A lysine with an antibody glutamate pair drawn to its charge sits in the middle of this helical site on a focal adhesion kinase targeting (FAT) domain. The binder is an antibody Fv.

Target: MLWDDIPEPEFPKKPQNPSQIEGTQKLLNKDLANLISKMRLAQQNSGTSLSSEFQRQMLTASHALAVDAKNLLDAVDQAKLQANLAKPCSE

Starting design: VH: QVQLVQSGAELKKPGASVKLSCKASGYSFTDSTISWVKQATGQGLEWIGEIILLLDLTYYNEKFKGRATLTADKSTSTAYMELRSLRSEDSAVYFCAREDHLTDSEIWGTGTTVTVSS VL: DIQMTQSPSSLSASVGDRVTITCKASDHIRGRLAWYQQKPGQAPRLLISGASTLQTGVPSRFSGSGTGKDYTLTISSLQPEDFATYYCQQQRYQPYTFGGGTKVEIK

Computed backbone of the complex, before any changes:
């Protein structure tokens, strides 16, 4: 079944997927820097009375990274969907 | 105690360049993201860019890309912003801000006034 | 770029009043919003990060809320030292754009 019943000319669509992917990657890079810093802090304090608090901070930083990683995967999925809609037909 | 000391006021002619400094005190400069923000007189705030020191990653507002360069010297705990091809609309106060990834705190310098006039 | 529409642009209020300032983003920013206070001749001061996380040393009369595109800063009982201009900033997509500011004047 062909799905391109209307051959549209190239019109100015905002290419959102590369921008959303790049934007989310930049957030991931800051999350990674934050996680690395918290990991060092937790390691430096593993034998002190602050160990539990710094482990909590490290886990919070890890969760922020996981959320942004999921957002990146969603942006990639959205990019695949838009690319398929822009093609005349797919099998 | 963490402070950001910014360089002194600058008077420049159109077409010149300026290099502003932002010196951090305290420890762990490399666990920081340093950002730069413009505020023209009586105006709002405009993000210029940032450098993530731990990863040596630098990002720019496209409006300033090609004219602004963000660098840092880790041995002196100093961040720099160079702005080239100055125009009168570049007259503003330029702030640096430090996001400290160890403490989750953010502090700002007091700003550097740049005046561009003929 | 994500536009941040901040309202009102100015307001006058009395000591003890509840003050509400809003920011609307042109796209969903998923709580990636900061609130700043700036007094004349000074640098901005971070009040709230992540839409609702109060920064250390900021009085508890300040609070933030919101999701999606719509965010609110509330001062529950305005004090004389709260005379300032307030800015929101979205932190989801670079460039990290600020709202136009709200000048709070005390009657």
């Amino acid at each position: 079944m062909l799905w391109d019943d209307i051959p549209e000319p190239e019109f100015p669509k905002k290419p959102q997927n590369p921008s959303q992917i790049e934007g989310t990657q930049k957030l991931l890079n800051k999350d990674l820097a934050n996680l690395i810093s918290k990991m060092r802090l937790a390691q430096q304090n593993s034998g002190t009375s602050l160990s539990s608090e710094f482990q909590r901070q490290m886990l919070t930083a890890s969760h922020a990274l996981a959320v942004d990683a999921k957002n990146l995967l969603d942006a990639v999925d959205q990019a695949k969907l838009q690319a398929n809609l822009a093609k005349p037909c797919s099998e | 105690q963490v402070q950001l000391v910014q360089s002194g006021a600058e008077l420049k002619k159109p077409g010149a360049s300026v290099k502003l400094s932002c010196k951090a005190s305290g420890y762990s400069f490399t666990d920081s993201t340093i950002s730069w923000v413009k505020q023209a007189t009586g105006q709002g705030l405009e993000w210029i860019g940032e450098i993530i020191l731990l990863l040596d990653l630098t990002y720019y507002n496209e409006k300033f890309k090609g004219r602004a360069t963000l660098t840092a010297d880790k041995s002196t705990s100093t961040a720099y912003m160079e702005l080239r091809s100055l125009r009168s609309e570049d007259s503003a106060v330029y702030f640096c801000a430090r996001e400290d990834h160890l403490t989750d705190s953010e502090i700002w310098g007091t700003g550097t006034t740049v005046t561009v006039s003929s | 770029d994500i536009q941040m529409t901040q309202s009102p642009s100015s307001l006058s209020a009395s000591v003890g009043d509840r003050v509400t300032i809003t920011c609307k983003a042109s796209d969903h920013i998923r709580g990636r919003l900061a609130w700043y206070q700036q007094k004349p001749g000074q640098a901005p001061r971070l009040l709230i990060s992540g839409a609702s996380t109060l920064q250390t040393g900021v009085p508890s009369r300040f609070s933030g809320s919101g999701t999606g595109k719509d965010y609110t800063l509330t001062i529950s009982s305005l004090q004389p030292e709260d005379f300032a201009t307030y800015y929101c900033q979205q932190q989801r997509y670079q460039p990290y754009t600020f709202g136009g500011g709200t000048k709070v004047e005390i009657k």

All structures and outcomes here come from a structural model, so they are plausible predictions that no measurement has confirmed. Numbering is sequential along each chain. Binder residues are marked heavy or light, and the rest are the target's. Each mutant is made from the baseline, the best design so far.

## Mutant 1

Relative to the starting design, is the mutant with light Arg92 to Asn and light Tyr93 to Phe a tighter or a looser binder?

Tighter, by prediction, and both replacements enter the baseline. In CDR-L3, light Asn92 only grazes the target, as the arginine does. Light Phe93 stays against Gln20 but no longer rests on Gly23, and light Arg30 loses its hydrogen bond to Asn71. These contacts do not explain the gain.

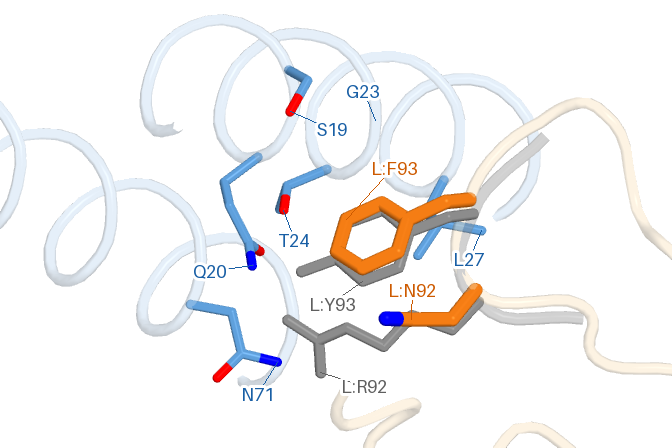
Light Arg92 to Asn and light Tyr93 to Phe, with old side chains gray, new ones orange, and target residues including Gln20, Gly23 and Leu27 blue. Here and below, any dashes link polar atoms that lie close in one sampled model; a bond that most other predictions lack is treated as absent in the text.

## Mutant 2

Would heavy Leu54 to Ile with heavy Asp104 to Ala help or hurt the interaction?

Hurt, and badly, the model predicts. In CDR-H2, heavy Ile54 keeps the leucine's contact with Ile36 but loses Ala33. In CDR-H3, alanine cannot form the aspartate's salt bridge to Lys38. Either loss could contribute.

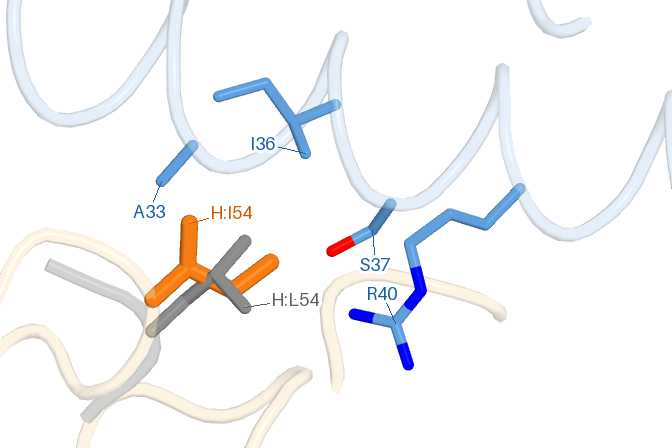
Heavy Leu54 to Ile, with target Ala33 and Ile36.

## Mutant 3

Does heavy Asp31 to Arg make a better or a worse binder?

A far worse one, as modelled. The CDR-H1 aspartate hydrogen-bonds to Ser37 and pairs with Arg40. The mutant cannot be placed reliably, but repulsion between the arginines is a reasonable inference.

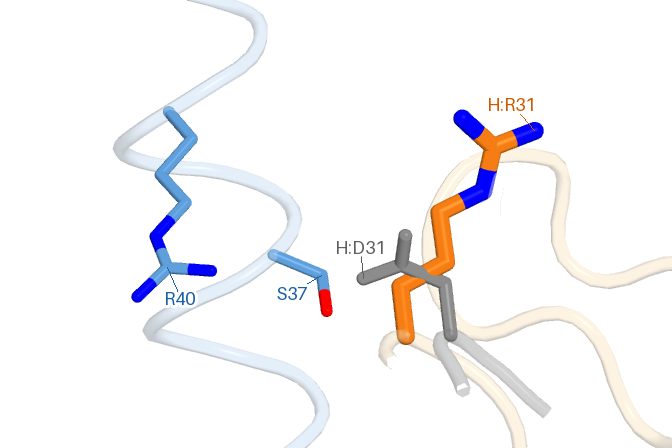
Heavy Asp31 to Arg, with target Ser37 and Arg40.

## Mutant 4

Is heavy Leu55 to Lys with light Arg32 to Asn affinity-enhancing, affinity-reducing or neutral?

Strongly affinity-reducing, by prediction. Heavy Leu55 in CDR-H2 lies against Asn29 and Ala33, which lysine merely brushes. In CDR-L1, asparagine gives up the arginine's packing on Leu27 and salt bridge to Asp68. New contact between heavy Thr33 and Lys30 apparently cannot compensate.

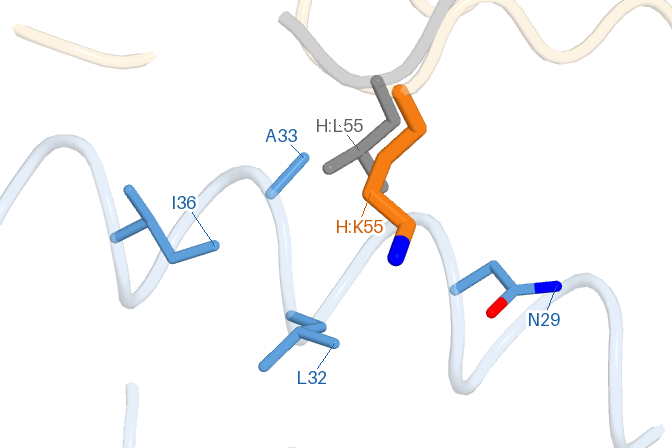
Heavy Leu55 to Lys, with target Asn29, Leu32 and Ala33.

## Mutant 5

Is binding increased, decreased or unchanged by heavy Ile52 to Ala?

Predicted binding is greatly decreased. The CDR-H2 isoleucine presses against Lys30, while alanine makes no lasting contact. Heavy Glu50 also loses its salt bridge to Lys30 and heavy Leu55 leaves Asn29, suggesting that the isoleucine's bulk helps position its neighbours.

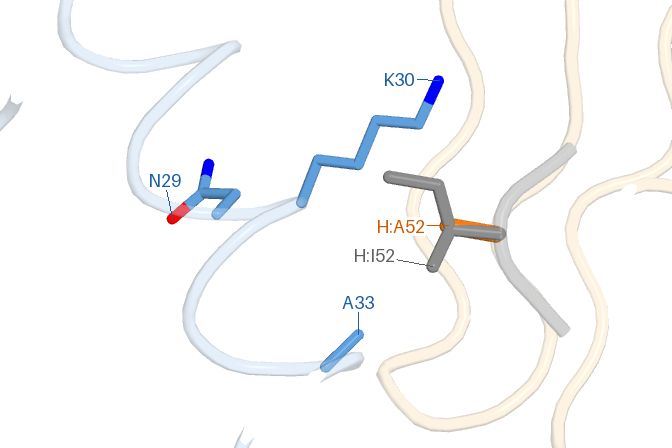
Heavy Ile52 to Ala, with target Asn29, Lys30 and Ala33.

## Mutant 6

Does heavy Asp104 to Gln compromise binding relative to the baseline?

Yes, severely, in the model. The salt bridge to Lys38 gives way to a hydrogen bond with Asn34, and heavy His101 comes off Lys30. A neutral polar group seems a poor substitute for the negative charge.

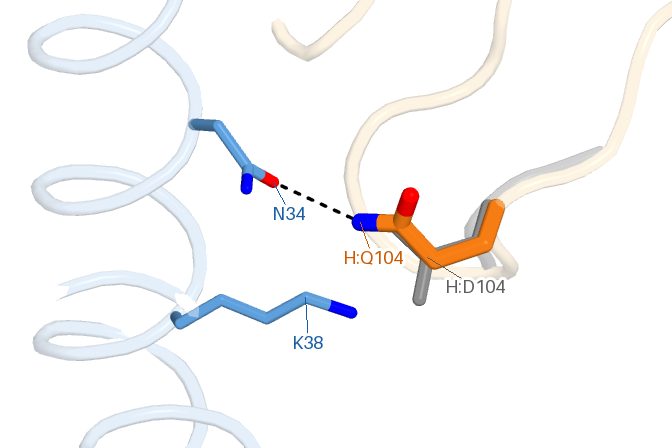
Heavy Asp104 to Gln, with target Asn34 and Lys38.

## Mutant 7

With light Phe93 to Ser and light Gln94 to Trp, is binding tighter or looser?

Looser, as computed. Serine forfeits the ring's contact with Gln20, and tryptophan lies on Lys26 without the glutamine's hydrogen bond. These losses seem to outweigh new packing of heavy Thr33 on Lys30 and light Tyr96 on Leu27.

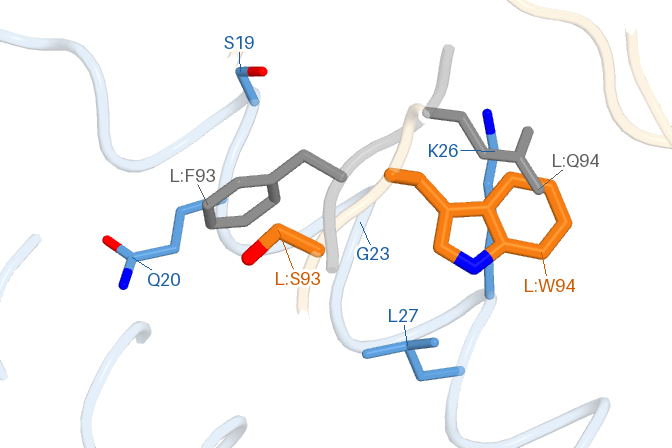
Light Phe93 to Ser and light Gln94 to Trp, with target Gln20, Lys26 and Leu27.

## Mutant 8

Would heavy Tyr59 to Asn help or hurt?

It is expected to hurt. This CDR-H2 position still touches Lys26, but the shorter side chain loses the hydrogen bond to Asn29. The bond from light Gln94 to Lys26 also disappears.

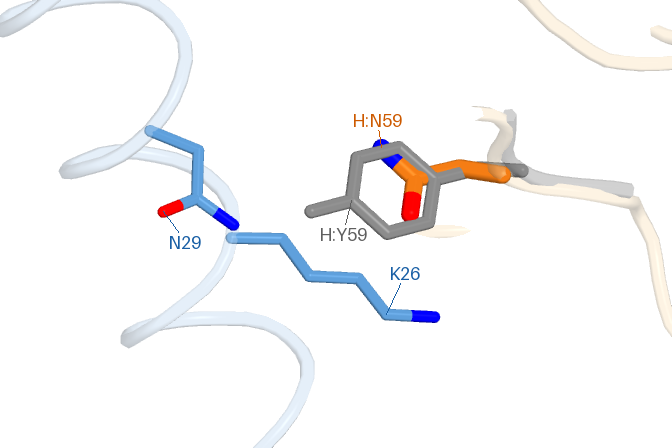
Heavy Tyr59 to Asn, with target Lys26 and Asn29.

## Mutant 9

Does heavy Tyr59 to Phe give a better or a worse binder?

A worse one, by prediction. Phenylalanine keeps the ring against Lys26 but lacks the hydroxyl that bonds to Asn29. Asparagine loses that bond too, so it probably matters.

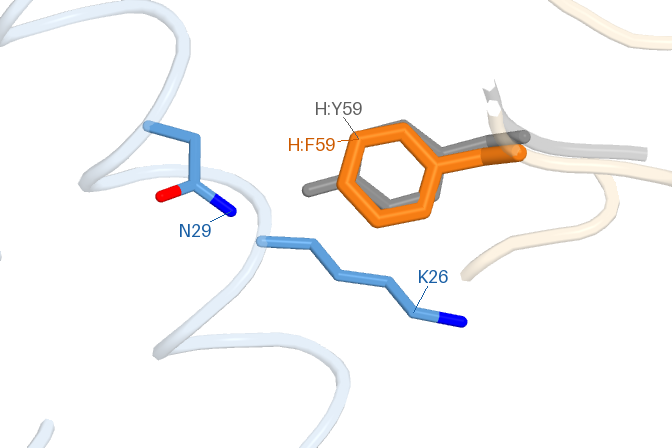
Heavy Tyr59 to Phe, with target Lys26 and Asn29.

## Mutant 10

Does heavy Thr103 to Ile with light Tyr96 to Thr enhance affinity, reduce it or leave it alone?

It sharply reduces predicted affinity. Heavy position 103 in CDR-H3 skims Lys38 either way, and light position 96 in CDR-L3 loses only a faint touch on Leu27. Such small contact changes leave the drop unexplained.

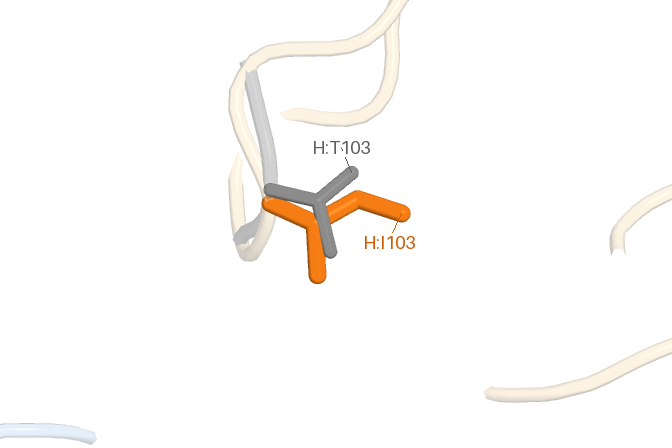
Heavy Thr103 to Ile, with no target residue near enough to draw.

## Mutant 11

Is binding increased, decreased or unchanged by heavy Asp31 to Asn with heavy Leu57 to Ser?

Much decreased, as modelled. Asparagine keeps the hydrogen bond to Ser37 but has no charge to pair with Arg40, and serine in CDR-H2 loses the leucine's packing on Asn29. Light Arg30 gains a salt bridge to Asp68 and light Tyr96 settles on Leu27, apparently without making up the difference.

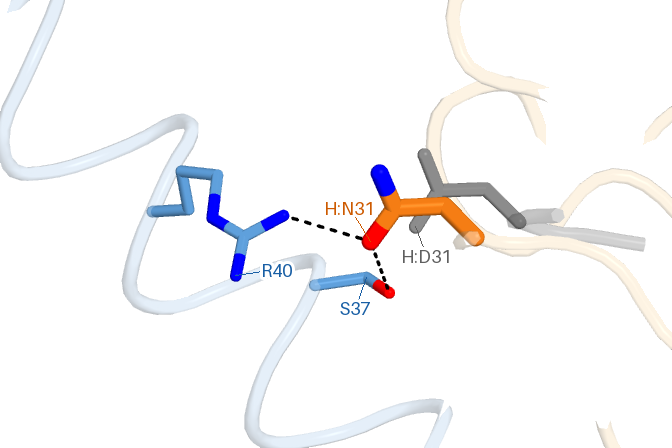
Heavy Asp31 to Asn, with target Ser37 and Arg40.

## Mutant 12

Does heavy His101 to Asn compromise binding?

No, it is a predicted improvement and joins the baseline. Like histidine, the CDR-H3 asparagine contacts Asn34 and has a backbone hydrogen bond with Lys38. It leaves Lys30, which heavy Thr33 now meets, to pack against and hydrogen-bond with Ser37. The compact amide may fit this polar patch better.

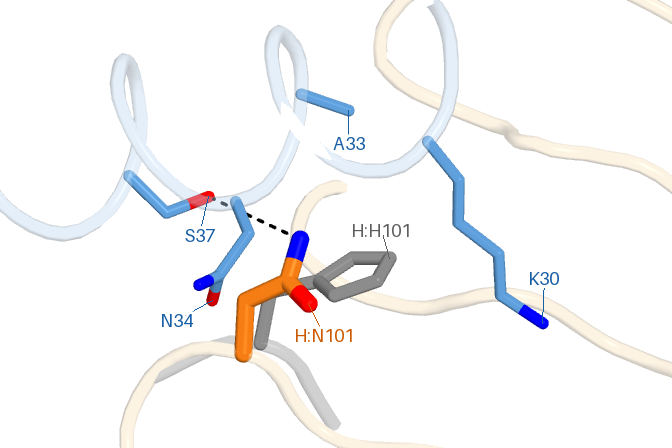
Heavy His101 to Asn, with target Lys30, Asn34 and Ser37.

## Mutant 13

Is the mutant with light Arg30 to Asn and light Gln94 to Tyr tighter or looser than the baseline?

Neither; predicted affinity is about the same, and the baseline stays. The CDR-L1 contact with Asn71 fades, and tyrosine trades the hydrogen bond to Lys26 for added packing on Leu27. Elsewhere, new hydrogen bonds to Lys30 and the Lys26 backbone may offset packing lost by heavy Leu55 and light Arg32.

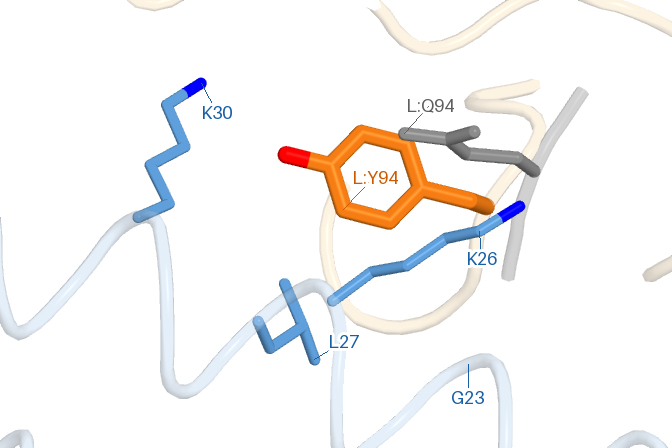
Light Gln94 to Tyr, with target Lys26 and Leu27.

## Mutant 14

Would heavy Asp104 to Gln with light Gln94 to Glu help or hurt?

Hurt, the model predicts. Light Glu94 forms a salt bridge with Lys26, but Lys38 loses its aspartate partner and its backbone hydrogen bond with heavy Asn101. The heavy replacement, harmful alone, is the likelier cause.

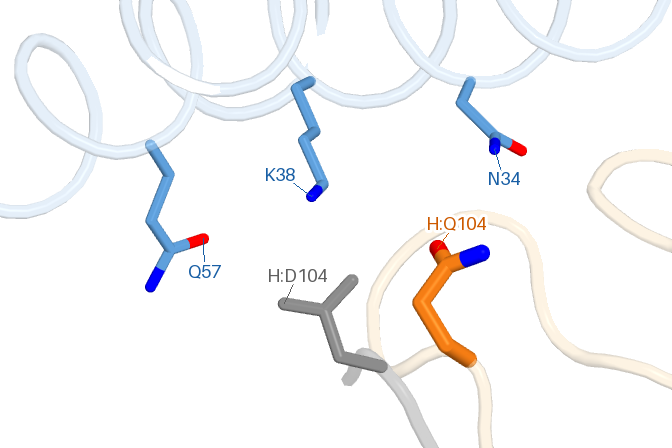
Heavy Asp104 to Gln, with target Asn34, Lys38 and Gln57.

## Mutant 15

Does light Gly31 to Ser make a better or a worse binder?

Neither; it is computed to be comparable and is not carried forward. This CDR-L1 position has no persistent target contact with either residue.

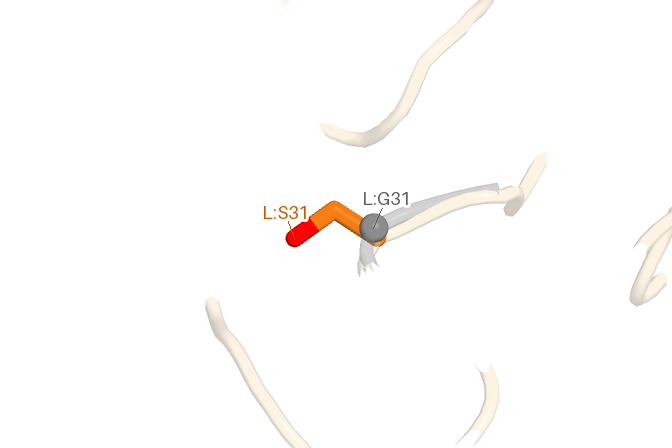
Light Gly31 to Ser, with no target residue near enough to draw.

## Mutant 16

Is heavy Glu50 to Pro with heavy Leu54 to Tyr affinity-enhancing, affinity-reducing or neutral?

Strongly affinity-reducing, as modelled. Proline removes a CDR-H2 salt bridge to Lys30, tyrosine keeps Ala33 but exchanges Ile36 for Lys30, and the antibody docks differently. Proline's constrained backbone or tyrosine's bulk could be responsible.

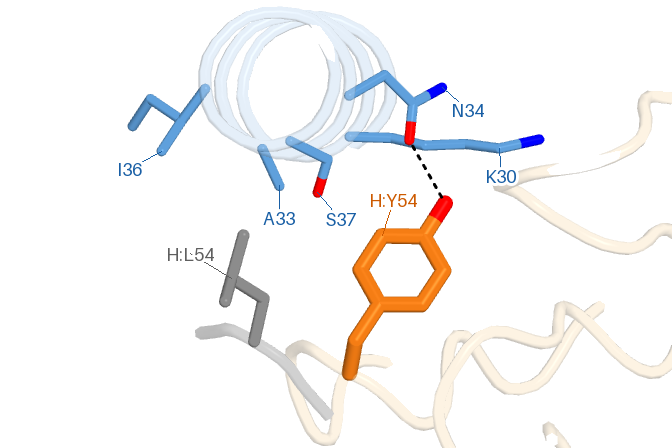
Heavy Leu54 to Tyr, with target Lys30, Ala33 and Ile36.

## Mutant 17

Is binding increased, decreased or unchanged by heavy Glu50 to Leu with light Tyr96 to Asp?

Increased, by prediction, and both replacements are kept. Heavy Leu50 gives up the salt bridge to Lys30, which still pairs with heavy Glu99, and packs on Lys26, as heavy Trp47 now does. Light Asp96 replaces a glancing contact on Leu27 with a salt bridge to Lys26. Light Gln94 shifts to Glu22, and heavy Thr33 leaves Lys30. The pair plausibly suits both the hydrocarbon stem and the charged tip of Lys26, though neither replacement is tested alone.

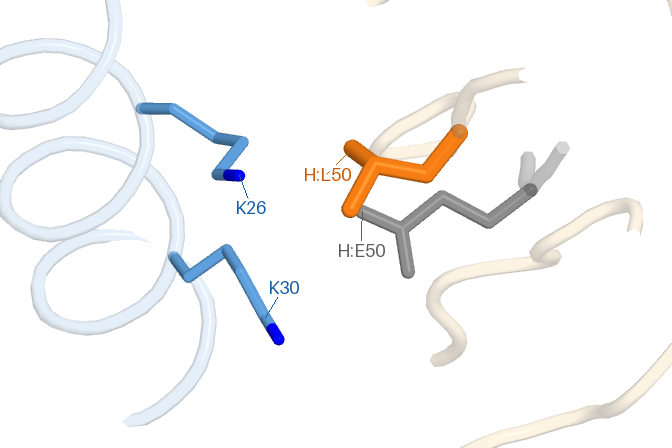
Heavy Glu50 to Leu, with target Lys26 and Lys30.

## What the target wants

The best design carries heavy Leu50 and Asn101 with light Asn92, Phe93 and Asp96, and is predicted to bind far better than the start.

Final design: VH: QVQLVQSGAELKKPGASVKLSCKASGYSFTDSTISWVKQATGQGLEWIGLIILLLDLTYYNEKFKGRATLTADKSTSTAYMELRSLRSEDSAVYFCAREDNLTDSEIWGTGTTVTVSS VL: DIQMTQSPSSLSASVGDRVTITCKASDHIRGRLAWYQQKPGQAPRLLISGASTLQTGVPSRFSGSGTGKDYTLTISSLQPEDFATYYCQQQNFQPDTFGGGTKVEIK

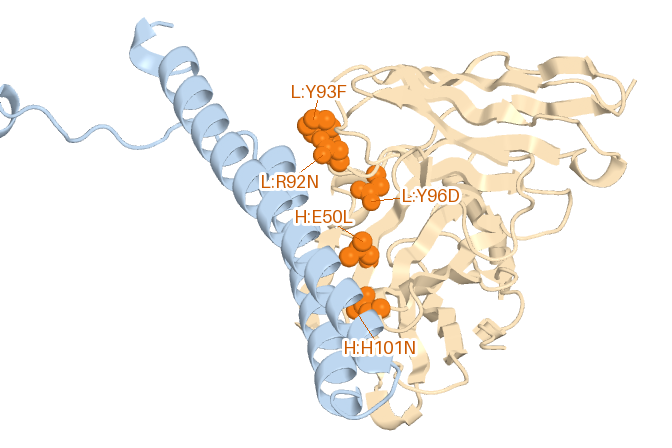
The final complex, with the target pale blue, the binder pale orange and side chains that differ from the start as orange spheres.

The predictions favor acids facing the target's basic residues: heavy Asp31 at Arg40, heavy Glu99 at Lys30, heavy Asp104 at Lys38 and light Asp96 at Lys26. Light Arg32 supplies the reverse pairing at Asp68. They also favor aliphatic side chains at heavy positions 50, 52, 54, 55 and 57, along the helix from Lys26 to Ile36, and a ring at light position 93 against Gln20. Heavy Tyr59 and heavy Asn101 provide hydrogen bonds to Asn29 and Ser37, respectively.

They argue against neutralizing heavy Asp104, reversing the charge of heavy Asp31, shrinking heavy Ile52 or removing the hydroxyl of heavy Tyr59. A salt bridge can still be traded, as at heavy position 50, where the lysine keeps another partner and new contacts form nearby.